Stepwise redesign of a minibinder against a DUF4303 domain-containing protein

The target is a DUF4303 domain-containing protein from Actinomycetes, and the binder is a 67-residue minibinder.

Target sequence: MQPTESELADAVHRAARAALLDLFRVHPDHRFYYCTLVTSGEGYGPALSAWSAEALAAESERQGCAPLDLKWSYADSPFCCYGEAHLEPVRPLFEARGDLFDLPDDAADAEFELRPRAMETAVARLDAEGVFGTGADRHRVVATVEVPSEDGNDERTLRLNPPEAPTDWAVETGADVVRPAPTDAPSLF

Starting binder sequence: GRYFSPKAAHSFDLKFFYLFLAHKFGKTPTEIKAEFAAWLEERGLDVDDPDDVTPEVKKEFAEYLAQ

Computed backbone of the complex, before any changes:
Amino acid sequence: MQPTESELADAVHRAARAALLDLFRVHPDHRFYYCTLVTSGEGYGPALSAWSAEALAAESERQGCAPLDLKWSYADSPFCCYGEAHLEPVRPLFEARGDLFDLPDDAADAEFELRPRAMETAVARLDAEGVFGTGADRHRVVATVEVPSEDGNDERTLRLNPPEAPTDWAVETGADVVRPAPTDAPSLF
Amino acid sequence: GRYFSPKAAHSFDLKFFYLFLAHKFGKTPTEIKAEFAAWLEERGLDVDDPDDVTPEVKKEFAEYLAQ
């Protein structure tokens, strides 16, 4: 039996919600500014990562590097893979859809689009539920889905966040998508 | 010049690869890690070098385990 995209999104949403709320509850004195779901380049299943301002400062000091070297790197966070016990049950659902290695090229491409899309649906639902804060507090958090080595990560981040939230992210990462739709396109010329 | 660390991302990606294969083949992640490193070494490849651990190399190893 093969889980649908909707069933993946539901499972990811429940697991990520539990993990994030637990993270925030255990660290109530942290200002979390970055929350990501991550899948592998092979689309195997999600992990959770996050950064807080406090963890960033501590990790920058521990490593002897500038905070900006770590600030938007999900993989360098001490919270990388947080709540794996919550997320572990999701992995079999991704696996039950088959291995991308075993699919014809067109089917593998479609599958590689479907799985991150299910994760985006989950992040958008968490946002709608207020997990990343509301009002002005929402603007302090960038929430996204990352696939290592994918060019589409920037567009996904802009799609999943209100415009004010990723302002620093866009400048500091050099994201090519900082230019919104033309605000005042020259009429010709 | 970006803030992203390729080494940390590589380590994270390998963790997922080992967990996935461990579940798929009924082994521990530690067993998978050791087998992958040995299998790469026979081919003159280094598990810690992201340029040596390509999607095609990962697929070949998965096929090897499926034998």

Every structure and every verdict on binding below is a computed prediction of interface quality, and none has been tested at the bench.

The first design carried a single substitution, Phe20→Ala, in the binder's first helix. Relative to the running best, which was then the starting binder, it was predicted to be an equivalent binder of the target. Phe20 had rested against Tyr44 and Asp99 of the target. The model gave no reliable placement for the Ala20 variant, so its contacts cannot be read. The even result suggests that the large aromatic ring was not essential here. The starting binder stayed the running best.

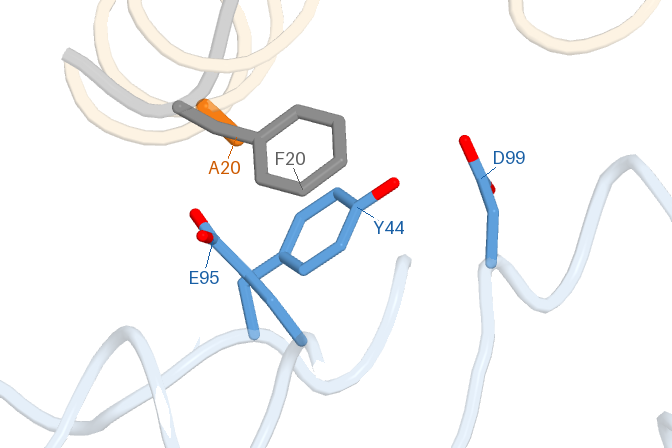
Close-up of Phe20→Ala, with the old side chain in gray, the new one in orange and target residues Tyr44, Glu95 and Asp99 in blue. Dashes in these pictures mark polar contacts in a single prediction; only those that persist from model to model count as bonds in the text.

The next design paired Phe20→Tyr with Lys58→Arg, the latter in the binder's third helix. The grip of this variant on the target was predicted neither to tighten nor to loosen. Lys58 had formed a salt bridge with the target's Glu42, and Phe20 had touched Tyr44 and Asp99. The variant's own interface was too uncertain to interpret, but both changes were mild: one aromatic ring replaced another, and one positive charge replaced another. That may be why little changed. The running best was kept.

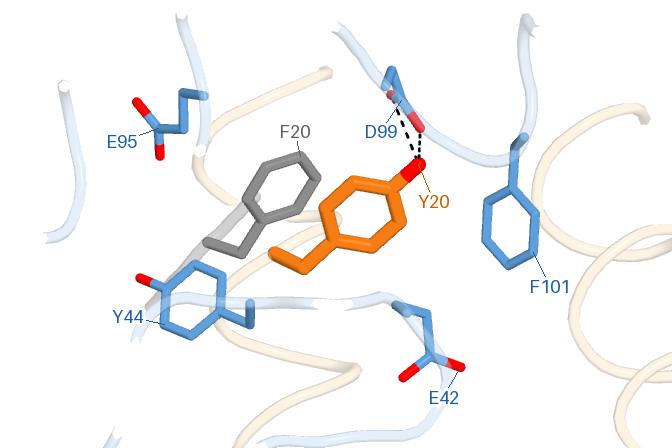
Close-up of Phe20→Tyr, with target residues Glu42, Tyr44, Glu95, Asp99 and Phe101.

Then came Asp13→Glu with His23→Arg, both in the first helix. Quick pass on the pair: it was predicted to help binding. Asp13 had sat close to the target's Glu42, two negative charges near each other, while Glu13 lay against Pro148. His23 had leaned on the target's Arg91; Arg23 instead reached Pro92 and Glu95, forming a salt bridge with Glu95. That new pairing of opposite charges probably contributed, though the two substitutions were not separated. Both were carried forward in the new running best.

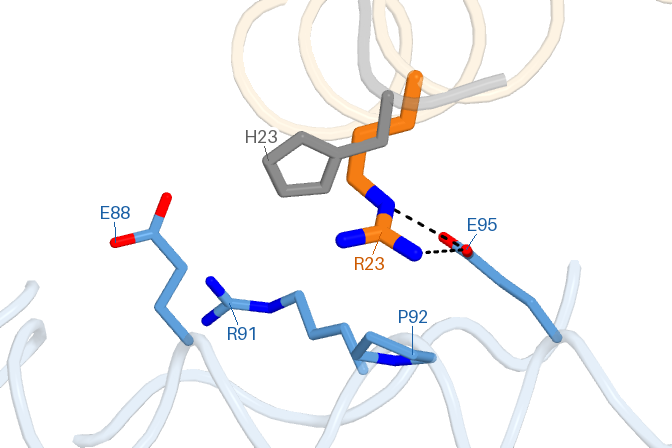
Close-up of His23→Arg, with target residues Glu88, Arg91, Pro92 and Glu95.

The following design combined Phe20→Arg with Lys59→Arg in the third helix. The outcome was a large predicted loss of binding to the target. In the running best, Phe20 touched the target's Tyr44, Glu95, Asp99 and Phe101, and Lys59 lay against Phe101. No trustworthy arrangement emerged for the variant, so the contacts do not explain the loss. Since position 59 kept its positive charge, the swap of an aromatic ring for a charged chain at position 20 is the more drastic change, but the pair leaves the cause open. Neither substitution was kept.

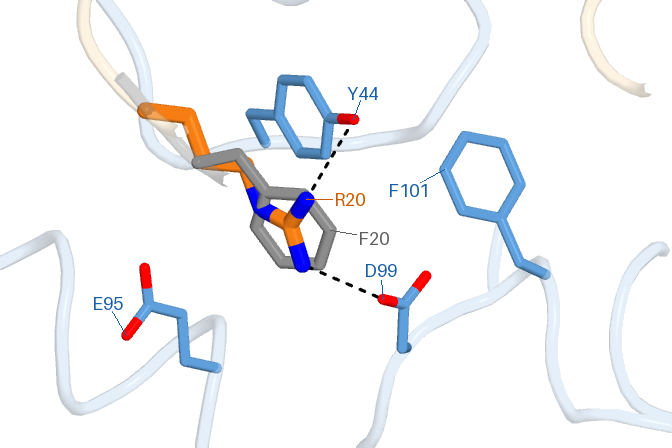
Close-up of Phe20→Arg, with target residues Tyr44, Glu95, Asp99 and Phe101.

Next, the binder carried Tyr3→Phe, in its opening loop, and Phe12→Tyr, in its first helix. This design was predicted to underperform the running best in binding the target. Phe3 exchanged contact with the target's Thr173 for Leu68 and Glu172. Phe12 had been surrounded by Val38, Ala47, Tyr74, Cys80 and Cys81; Tyr12 met only Ala75 and Cys80. Arg23 also lost Pro92 and came near the like-charged Arg91. A polar hydroxyl may have suited the mostly nonpolar surroundings of position 12 poorly, though the shared trial cannot prove it. The running best stood.

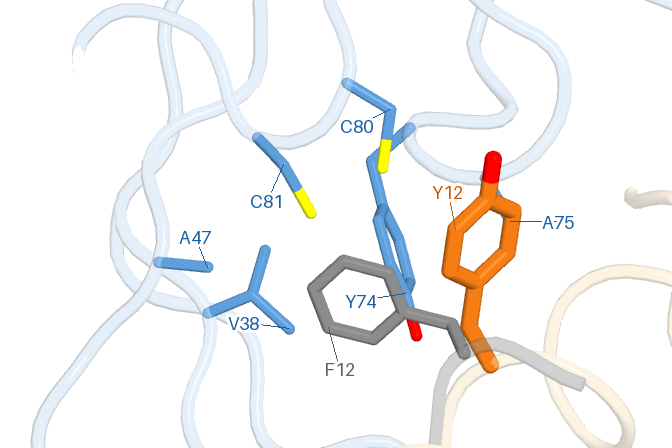
Close-up of Phe12→Tyr, with target residues Val38, Ala47, Tyr74, Ala75, Cys80 and Cys81.

Another pair followed: Ser5→Tyr in the opening loop and Lys58→Tyr in the third helix. Relative to the running best, these substitutions were predicted to make the binder a much poorer one. Ser5 had made only slight contact with the target's Ser73 and Asp76, whereas Lys58 had paired with Glu42 and lain against Phe101. The variant's contacts could not be resolved. Tyrosine cannot replace the positive charge facing Glu42, which may account for part of the damage; the bulk added at position 5 may also matter. Both were dropped.

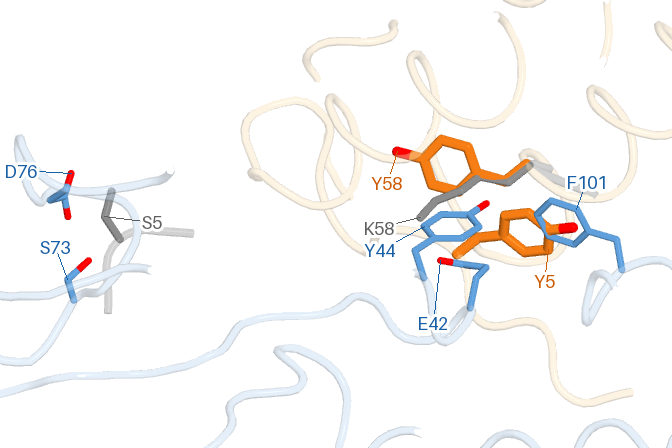
Close-up of Ser5→Tyr and Lys58→Tyr, the variant laid onto the earlier design's pose, with target residues Glu42, Tyr44, Ser73, Asp76 and Phe101.

The next design held Phe4→Gln, in the opening loop, and Ala62→Tyr, in the third helix. The grip of this variant on the target was predicted to tighten. Gln4 stayed against the target's Ser73, as Phe4 had, and its side chain added a hydrogen bond to the backbone of Trp72. Tyr62 kept Ala62's contact with Phe101, while adding contact with Asp102 and hydrogen bonds to Asp99 and Asp102. Arg23 lost its touch on Pro92. The added polar contacts plausibly outweighed that, but the pair shares the credit. Both substitutions joined the running best.

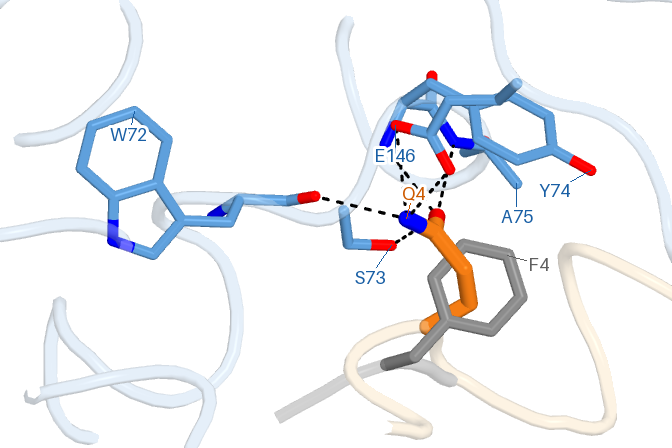
Close-up of Phe4→Gln, with target residues Trp72, Ser73, Tyr74, Ala75 and Glu146.

A single substitution came next, Arg2→Asn, near the start of the binder. Quick pass on Arg2→Asn: it was predicted to be binding-neutral. Neither the old arginine nor the new asparagine held a lasting contact with the target. A residue that stays clear of the partner can often change without much effect, which fits this result. The running best remained as it was, with Arg2.

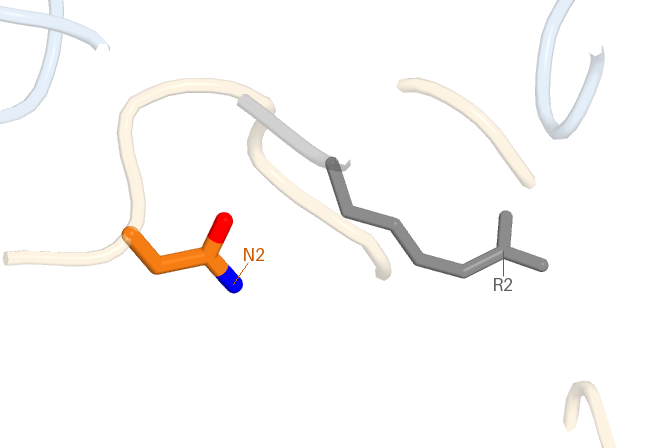
Close-up of Arg2→Asn, the old binder laid onto the new pose, with no target residue close enough to be drawn.

The design after that tested Gln4→Arg with Arg23→Lys. The outcome was a predicted loss of binding to the target. Arg4 gained a salt bridge with the target's Glu146 but gave up the hydrogen bond to Trp72's backbone and the contact with Ser73. Lys23 preserved the salt bridge with Glu95. The new charge pair at position 4 apparently did not repay what was lost there, although a contribution from position 23 cannot be excluded. Gln4 and Arg23 were retained.

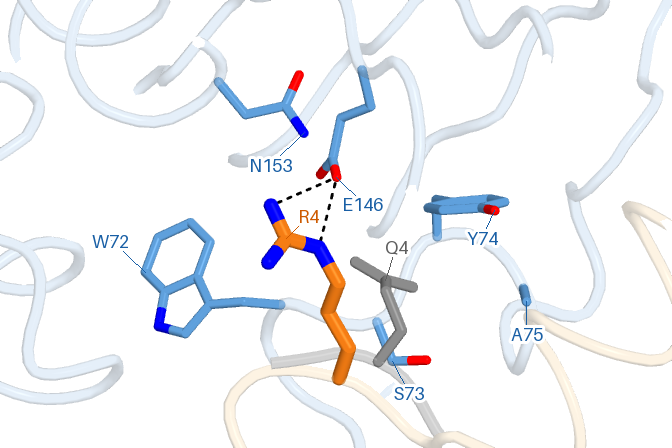
Close-up of Gln4→Arg, with target residues Trp72, Ser73, Tyr74, Ala75, Glu146 and Asn153.

Tyr3→Phe then returned, this time beside Lys15→Met in the first helix. The binder carrying both was predicted to underperform the running best in binding the target. Tyr3 had lain against the target's Trp72 and Thr173, and Phe3 held no steady contact. Lys15 had only grazed Cys81, while Met15 settled against it. The loss of Tyr3's contacts may have outweighed the small nonpolar gain at position 15, but the trial does not separate them. The running best was unchanged.

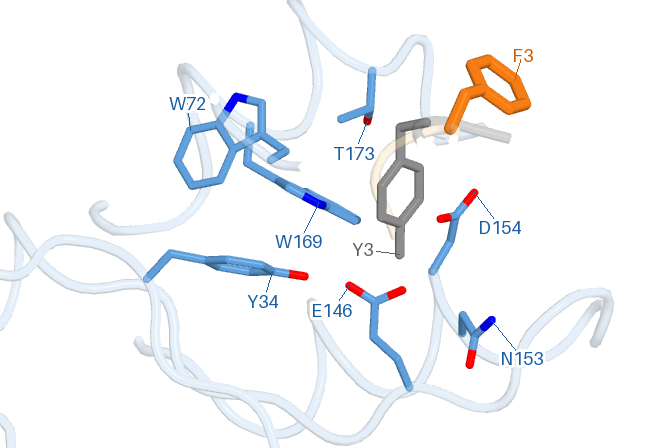
Close-up of Tyr3→Phe, with target residues Tyr34, Trp72, Glu146, Asn153, Asp154, Trp169 and Thr173.

Two neighbours in the first helix changed next, Phe16→Ile and Phe17→Arg. Relative to the running best, this was predicted to be an equivalent binder of the target. Ile16 kept Phe16's contact with the target's Tyr44 but lost Ala47. Arg17 moved from Phe101 to Tyr44. Elsewhere, Lys58 touched Glu42 and Tyr62 touched Asp99, while Phe20 lost Phe101 and Lys24 lost a salt bridge with Asp102. These gains and losses may roughly have cancelled. Neither substitution was adopted.

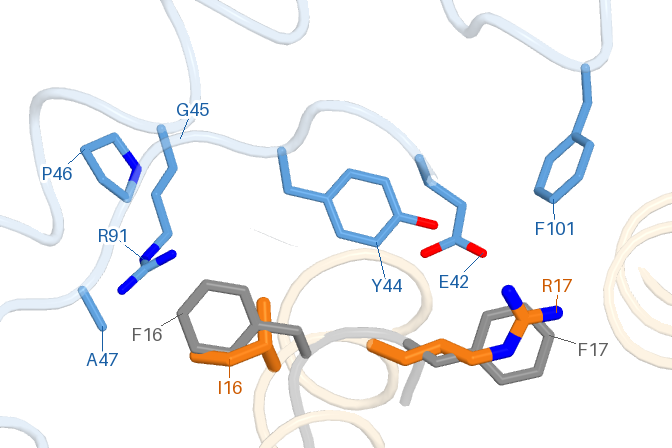
Close-up of Phe16→Ile and Phe17→Arg, with target residues Glu42, Tyr44, Gly45, Pro46, Ala47, Arg91 and Phe101.

Position 16 was then changed alone, by Phe16→Met. The grip of the variant on the target was predicted to tighten. Met16 kept Tyr44, gave up Ala47 and gained contact with the target's Arg91. In the opening stretch of the binder, Gln4 now touched Ala75, Ala8 touched Asp76, and the backbone of Ser5 formed a hydrogen bond to Asp76. A slim, flexible, nonpolar chain may fit here better than a rigid ring. Because nothing else changed, the gain belongs to this substitution, and Met16 entered the running best.

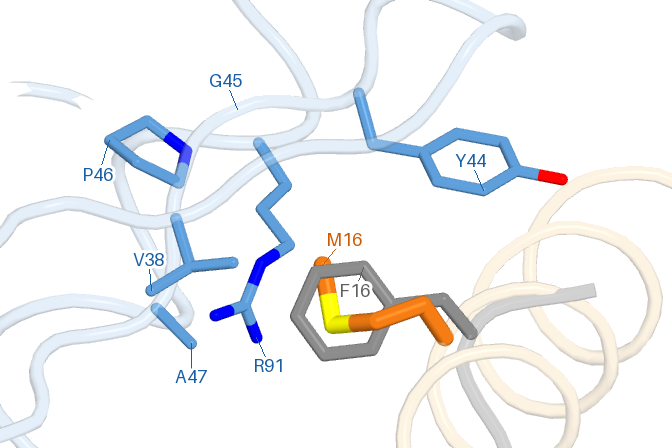
Close-up of Phe16→Met, with target residues Val38, Tyr44, Gly45, Pro46, Ala47 and Arg91.

Phe20→Lys, again a lone substitution, followed. Quick pass on Phe20→Lys: it was predicted to hurt binding badly. Lys20 kept Tyr44 and formed a salt bridge with the target's Asp99, yet lost Glu95 and Phe101. Other contacts also went, including Gln4 with Ala75, Ser5's backbone hydrogen bond to Asp76, and Met16 with Arg91. Arg23 moved near Arg91, and Glu13 near Glu42, though Glu13 also gained a hydrogen bond to Gly41's backbone. One salt bridge seemingly could not offset the wider losses. Phe20 was restored.

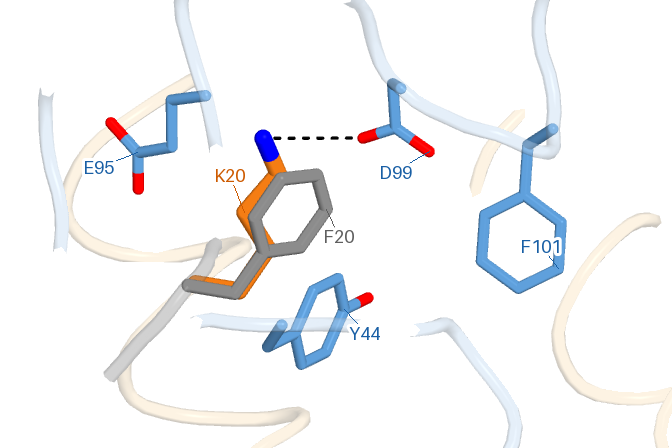
Close-up of Phe20→Lys, with target residues Tyr44, Glu95, Asp99 and Phe101.

The next design brought back Phe20→Ala, now with Asp49→Asn in a loop. The outcome was a predicted gain in binding to the target. Ala20 kept only Tyr44 of the four target residues that Phe20 had touched, and position 49 had no steady contact before or after. The contacts therefore do not explain the gain. Ala20 alone had left the starting binder level, so the improvement may depend on the altered surroundings, on Asn49, or on both. The two substitutions became part of the running best.

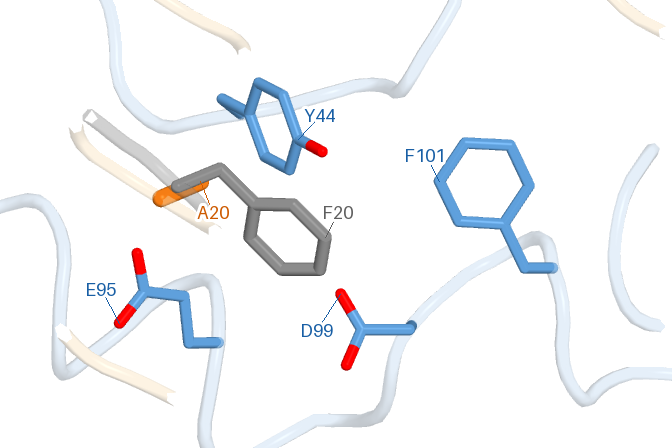
Close-up of Phe20→Ala in the later design, with target residues Tyr44, Glu95, Asp99 and Phe101.

The last design carried Gly1→Asn, at the binder's first residue, and Lys58→His. It was predicted to underperform the running best in binding the target. Asn1 gained a hydrogen bond to the target's Glu146. His58 still lay against Phe101, but a hydrogen bond to Glu42 replaced Lys58's salt bridge, and Met16 lost Arg91. Weaker charge pairing at position 58 is a likely cause, though not an isolated one. Neither change was kept.

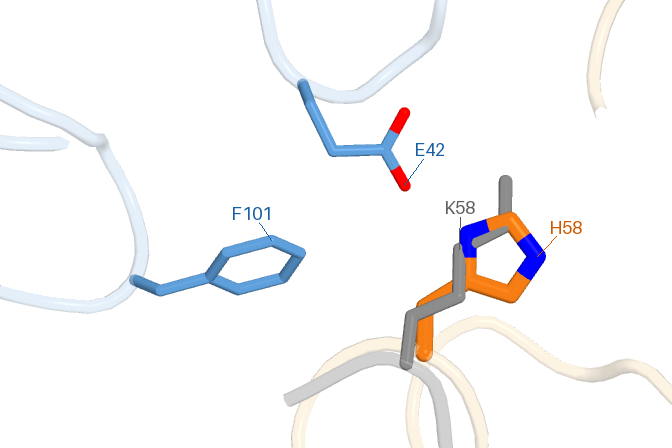
Close-up of Lys58→His, with target residues Glu42 and Phe101.

The overall best was therefore the design that introduced Ala20 and Asn49, on top of Gln4, Glu13, Met16, Arg23 and Tyr62. It was predicted to bind far better than the starting binder.

Final binder sequence: GRYQSPKAAHSFELKMFYLALARKFGKTPTEIKAEFAAWLEERGLDVDNPDDVTPEVKKEFYEYLAQ

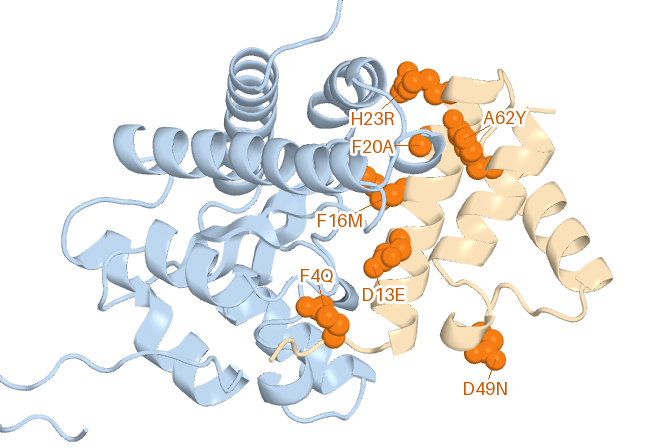
The whole final complex, with the target in pale blue, the binder in pale orange and the side chains that differ from the start as orange spheres.

What the predictions favor for this target is a nonpolar core edged with well-placed polar and charged groups. In the first helix, Phe12 fills the nonpolar surroundings of Val38, Ala47, Tyr74 and the two cysteines, and Tyr there appeared only in a losing pair. Met16 is the clearest single gain. Position 20 accepts a small, neutral alanine; lysine was strongly disfavored on its own, and arginine fared as badly in a pair, despite the acidic residues nearby.

Around that core, Arg23 pairs with Glu88 and Glu95, Lys24 with Asp102, and Lys58 with Glu42. At position 58 a full positive charge looks preferable: Arg came through level in a pair, while Tyr and His each appeared in losing ones. Tyr62 suits Phe101 and Asp102 with both a ring and a hydroxyl. In the opening loop, Tyr3 and Gln4 offer hydrogen bonds along with contact; Phe3 was in two losing pairs and Arg4 in one.

The predictions advise against adding a charge merely because an opposite one is near, or giving up established contacts for one new bond. Since many substitutions were tried in pairs, most of these preferences remain provisional.